# Minibinder design review: HPt domain-containing protein

The target is an HPt domain-containing protein from Desulfovibrionaceae.

Target sequence: MTGTTTPPPAPSPSVDARPAINAEWLTRMQTEKSAFLGRLFEVFLQDEPARMEALATAVNTRDLKQVAYLAHSLKGAAATMAMERLRDACRGLEFAAKGEGNLGAWLAAVLREADLVFATIRDNIP

Starting binder sequence: PNRYLDLVKAYAAEPQSTSPAAKQDLRLFKDMVTDRLKGEIEQTKDPKEKERLKKVLAEALKEFAPLFKKVFNN

Predicted starting complex, target first:
Amino acid sequence: MTGTTTPPPAPSPSVDARPAINAEWLTRMQTEKSAFLGRLFEVFLQDEPARMEALATAVNTRDLKQVAYLAHSLKGAAATMAMERLRDACRGLEFAAKGEGNLGAWLAAVLREADLVFATIRDNIP
Amino acid sequence: PNRYLDLVKAYAAEPQSTSPAAKQDLRLFKDMVTDRLKGEIEQTKDPKEKERLKKVLAEALKEFAPLFKKVFNN
């Protein structure tokens, strides 16, 4: 039995080789649900930036309950759209808000991964 | 506003939404929308707005039930 609790390290962009959106999921949605995917991505682009701004404010003011709430909410959207890197960054930030990690480093990871997702979406909207 | 809610309904209403992958999509989307509504209810301080959101959630769950039964037939 190994040691039991270690805070997750802040993610490093150079380590994660996964795309911003899972390629198999994206291909299936583009093939089978193209119109739905376009609408889904429009909602993401429209609604999530405000959540990310609120998340950054919550980190800067050390409002841990809001950080956990907003990170959890963003994690949910990322999970449903197979944004695996963003989901993991949100999970890390949620964990850090519950007292075990570096809020600043995890927020930076979330914002970086979100920017990559936004760029990917813009490249894939018909 | 929770614009994902309208998308979940549209997804569930389409006739071709019966594959295992489509069922998983729908389950994940429904859970995310439900979770976000519950979180918004908890975050809201105005009692009238909180009650309005509770009615939105209750109505969404009522609308989801027959749609999910149609998708997950048998």

All structures and binding changes described here are computational predictions, not laboratory measurements.

## Step 1: Q43S

Binder Q43, in helix 2, hydrogen-bonds to target Q66 and rests against Y69. Once Q43S is made, the predicted interaction with the target is undermined. Serine only grazes Y69 and loses the hydrogen bond, probably because it is too short. The starting design remains the baseline.

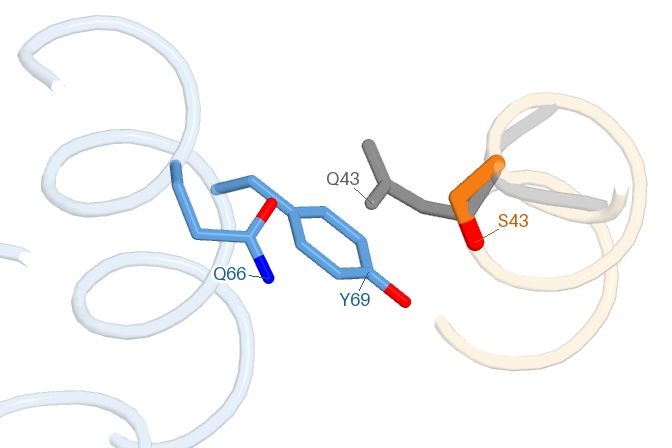
Q43S beside target Q66 and Y69, with the old side chain in gray, the new one in orange and target residues in blue. Only one of the repeated predictions is pictured each time, with dashes for its possible hydrogen bonds; the discussion ignores those that don't recur across predictions.

## Step 2: E14L and R36P

Binder E14, in the loop, forms a salt bridge with target K33. Binder R36, in helix 2, forms one with target E48, hydrogen-bonds to S73 and lies against the like-charged R51.

Together, E14L and R36P are expected to make the design a looser binder than the baseline. L14 packs against target K33 and F36, while P36 makes only a backbone hydrogen bond to Y69. Both salt bridges disappear and proline may distort the helix, but the cost cannot be divided between the edits. Neither is kept.

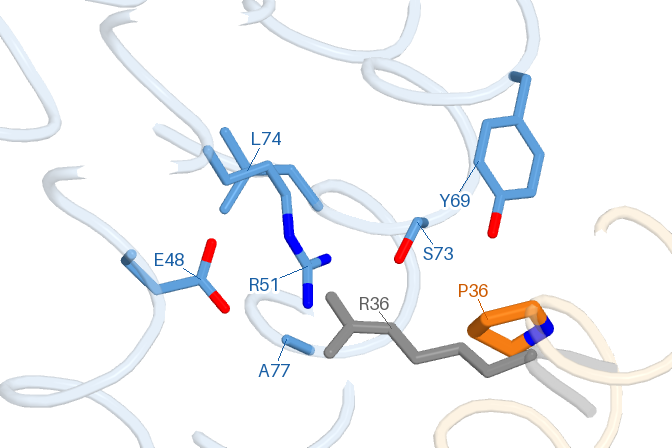
R36P with target E48, R51, Y69 and S73.

## Step 3: F29Y and E40L

Both positions are in helix 2. Binder F29 sits against target F36, L40 and T80, while binder E40 skims target Y69. The F29Y/E40L mutant is predicted to bind far less avidly than the baseline, and it is dropped. The contacts are essentially unchanged and do not explain the loss. Burying a hydroxyl in a largely nonpolar site could be costly, though E40L may also contribute.

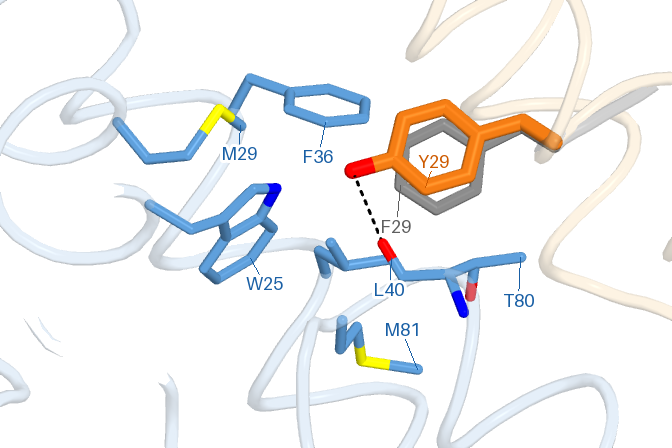
F29Y among target F36, L40, T80 and M81.

## Step 4: L7K and Y11R

In helix 1, binder L7 nestles among target F36, R39, L40 and V43, and binder Y11 leans on target K33 and F36. Given L7K and Y11R, the binder is expected to bind much worse. No reliable bound arrangement emerges, so the new contacts are unknown. Two positive charges plausibly clash with a hydrophobic patch flanked by target K33 and R39. The baseline stands.

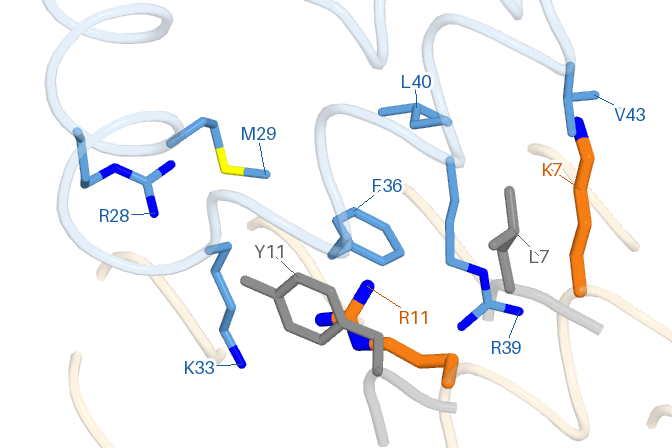
L7K and Y11R laid onto the earlier design's pose, near target K33, F36, R39, L40 and V43.

## Step 5: E14Q and A22F

Binder E14 pairs with target K33 from the loop, and binder A22, in helix 2, hardly reaches target R28. With E14Q and A22F, predicted binding goes up.

Q14 holds no stable contact, but F22 spreads over target M29, K33 and F36. The added nonpolar burial may outweigh the lost salt bridge, although neither edit is tested alone. Both enter the new baseline.

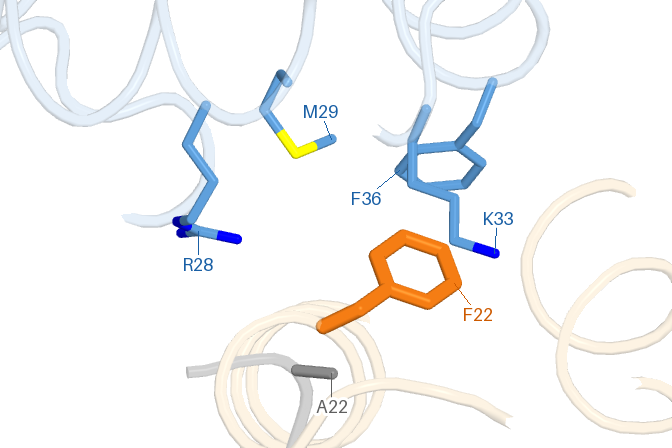
A22F with target R28, M29, K33 and F36.

## Step 6: Y11F

Binder Y11, in helix 1, now packs against target F36 and hydrogen-bonds to its backbone. When Y11F is introduced into the baseline, modelled binding improves.

F11 contacts target K33 and F36, and its backbone hydrogen-bonds to K33. The pose also shifts: binder L7 regains contact with target V43, and binder Y4 trades its hydrogen bond to target E48 for one to D47. Removing the hydroxyl may let the ring settle more comfortably on this nonpolar surface. Y11F joins the baseline.

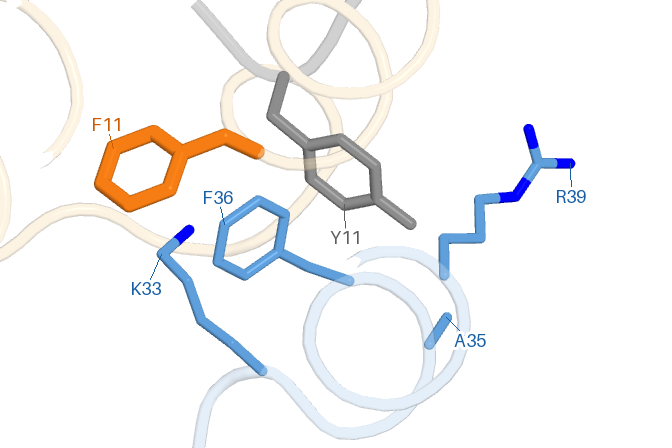
Y11F with target K33, A35, F36 and R39.

## Step 7: L7T and D25P

Binder L7 covers target F36, R39, L40 and V43 from helix 1. Binder D25, in helix 2, hydrogen-bonds to target W25 and forms a salt bridge with R28. Once L7T and D25P are made, the computed interaction is weakened.

T7 no longer reaches target V43, and P25 exchanges both polar interactions for contact with target M29. Either loss could be responsible, as could helix strain from proline. Both edits are discarded.

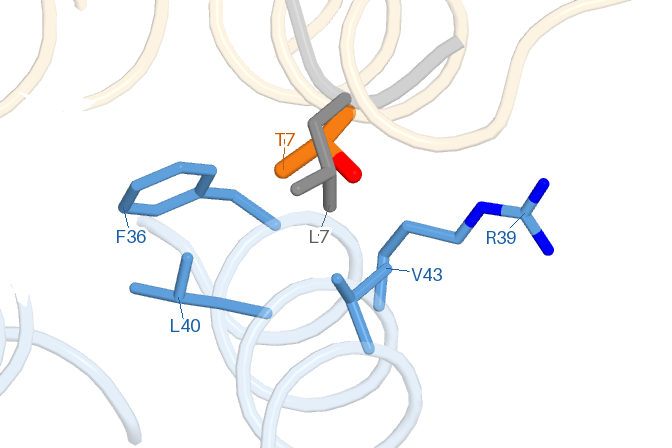
L7T against target F36, R39, L40 and V43.

## Step 8: R36G

From helix 2, binder R36 pairs with target E48, lies along R51 and hydrogen-bonds to S73, including its backbone. R36G is predicted to make the design a far looser binder and is not kept.

Glycine has no lasting target contact, and binder Y4, L7 and A10 lose packing in helix 1. This single edit suggests that arginine anchors the binder despite the nearby positive charge, though glycine may also loosen helix 2.

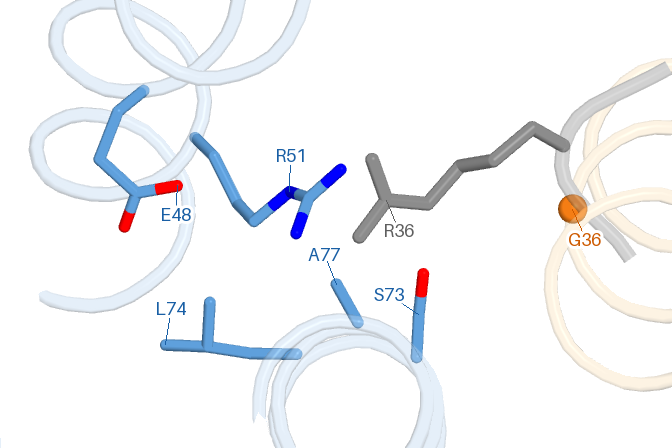
R36G with target E48, R51 and S73.

## Step 9: F29L

In the current baseline, binder F29 of helix 2 contacts target F36 and T80. The F29L mutant is expected to bind less avidly than the baseline. Leucine keeps both contacts and adds target L40, while binder A10 loses target F36. A flat aromatic ring probably fits here better than a branched chain, even one with more neighbors. F29 stays.

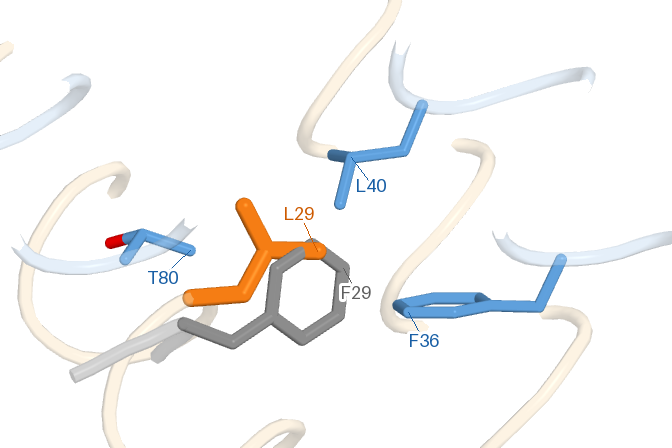
F29L with target F36, L40 and T80.

## Step 10: P15Q

Binder P15, in the loop, hydrogen-bonds to target K33 through its backbone. If the binder is given P15Q, it is predicted to bind about as well as before. Q15 makes the same bond, which suggests that the side chain matters little. The baseline retains proline.

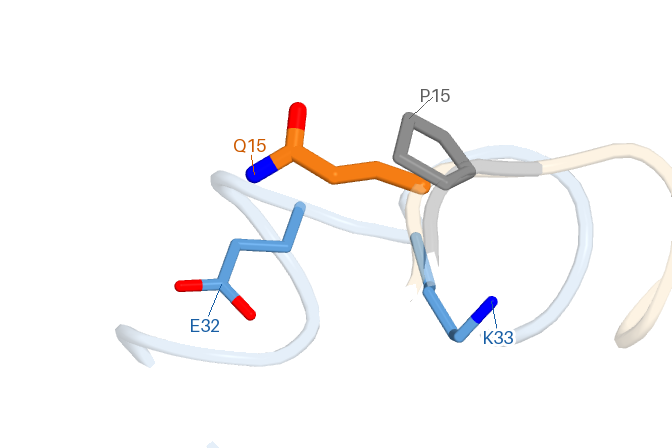
P15Q near target E32 and K33.

## Step 11: A10L and Q16Y

Binder A10, in helix 1, touches target F36, and binder Q16, in the loop, brushes target K33. With A10L and Q16Y, predicted binding roughly stays put.

L10 extends to target A35 and R39 as well as F36, while Y16 finds no consistent partner. Meanwhile, binder Q14 loses the packing on target A35 and the hydrogen bonds to the A35 and F36 backbone that it makes in the current baseline. Gains and losses may cancel. Neither edit is carried forward.

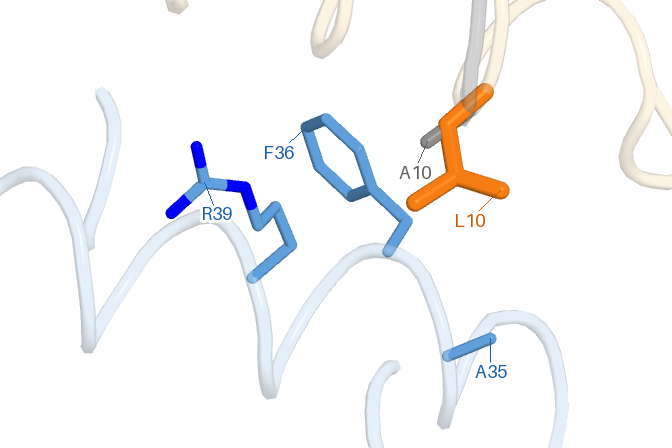
A10L with target A35, F36 and R39.

## Step 12: F29A

This edit removes the helix 2 ring that binder F29 sets against target F36 and T80. When F29A is introduced, modelled binding declines sharply. Alanine scarcely meets T80, the pose shifts, and binder L7 and A10 lose contacts. The ring probably both fills the site and helps position the binder. The baseline is unchanged.

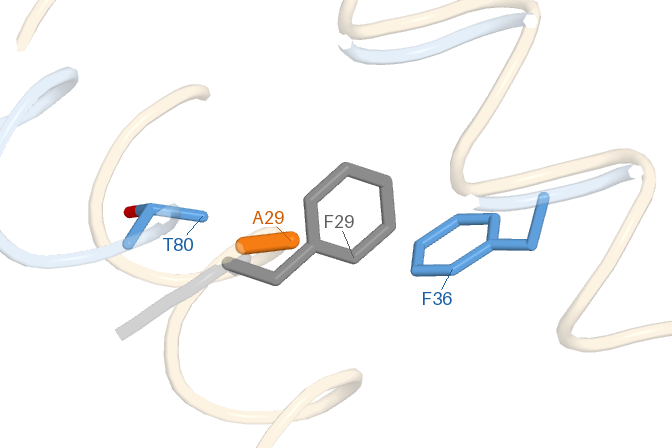
F29A with target F36 and T80.

## Step 13: F22K and F29W

In helix 2, binder F22 now rests on target K33, and binder F29 on target F36 and T80. Once F22K and F29W are made, the predicted interaction is severely undermined.

K22 makes no persistent contact. W29 touches target M29, F36, L40 and T80 and hydrogen-bonds to the T80 backbone. Lysine may be repelled by target K33, or tryptophan may be too bulky, and the paired edits cannot distinguish these causes. Neither is adopted.

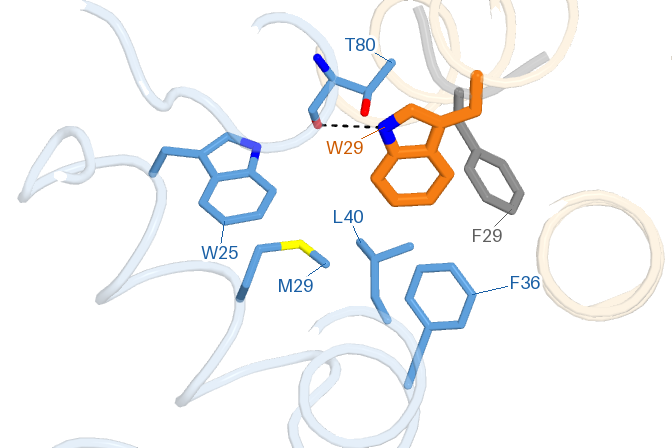
F29W among target W25, M29, F36, L40 and T80.

## Step 14: L7F and F11N

Along helix 1, binder L7 meets target F36, R39, L40 and V43. Binder F11 packs against target K33 and F36, with a backbone hydrogen bond to K33. L7F and F11N are expected to make the design a much looser binder than the baseline.

F7 loses target L40 and V43, and N11 retains only F36. A rigid ring may fit leucine's site poorly, while asparagine offers little nonpolar surface. Either could account for the decline, and both are set aside.

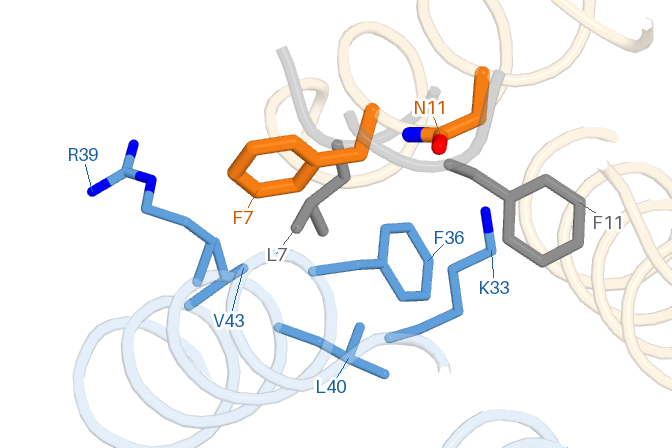
L7F and F11N with target K33, F36, R39, L40 and V43.

## Step 15: R3I and A10W

In helix 1, binder R3 lies against target V43 and D47 and forms a salt bridge with D47. Binder A10 touches target F36. The R3I/A10W mutant is predicted to bind far less avidly than the baseline and is not retained.

I3 keeps only target V43. W10 reaches target A35, F36 and R39, and binder Q14 loses its contacts with A35 and F36. Similar changes around position 10 are tolerated in step 11, which points toward the lost salt bridge, but tryptophan's greater bulk could also matter.

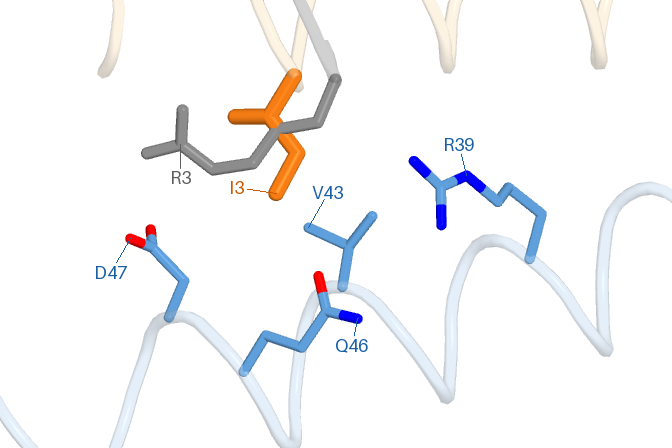
R3I with target R39, V43, Q46 and D47.

## Step 16: F11H and F29I

Binder F11, in helix 1, contacts target K33 and F36, while binder F29, in helix 2, contacts target F36 and T80. Given F11H and F29I, the binder is predicted to bind worse.

H11 only grazes target F36, while I29 touches target F36, L40 and T80, as leucine does in step 9. A more polar ring at 11 and the missing ring at 29 may each contribute. The baseline stays.

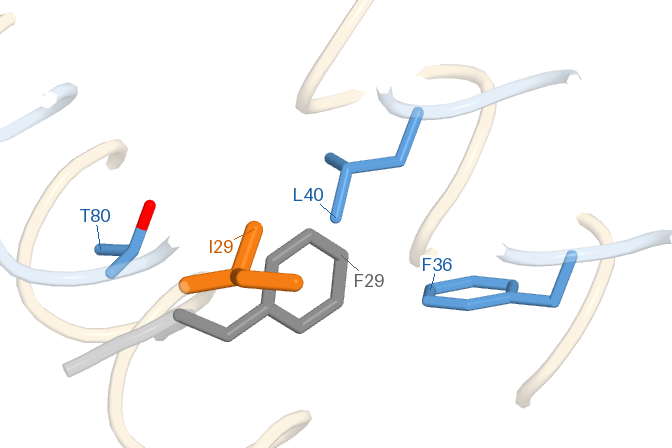
F29I with target F36, L40 and T80.

## What this target wants from a binder

The best design is the baseline from step 6, carrying Y11F, E14Q and A22F. It has a confidently modelled interface and is predicted to bind far better than the starting design.

Final binder sequence: PNRYLDLVKAFAAQPQSTSPAFKQDLRLFKDMVTDRLKGEIEQTKDPKEKERLKKVLAEALKEFAPLFKKVFNN

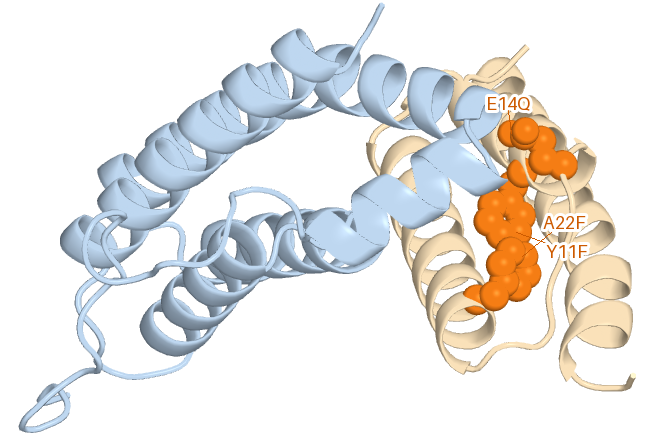
The whole final complex, with the target in pale blue, the binder in pale orange and side chains that differ from the start as orange spheres.

The predictions favor a nonpolar core around target F36, supplied by binder L7, F11 and F29. Phenylalanine is preferred to tyrosine at 11, and to leucine or alanine at 29. Every variant that replaces L7 fares worse, though each includes a second edit. Binder F22 covers target K33 and shares the credit for its gain with Q14. Binder L28 and M32 extend the packing around target T80 but are untested.

Around this core, the predictions favor retaining long or charged polar partners. Binder R36, which engages target E48 and S73, has the clearest support. Binder R3 with target D47 and binder D25 with target R28 also appear useful, on evidence from paired edits. Glutamine is preferred to serine at binder position 43, at least in the starting pose.

Binder position 15 tolerates glutamine, and A10L with Q16Y makes little difference. The predictions argue against placing charged or polar side chains in the core, shrinking binder F29 or stripping away R36. Extra bulk is no guarantee either, since several variants touch more target residues yet are expected to bind no better.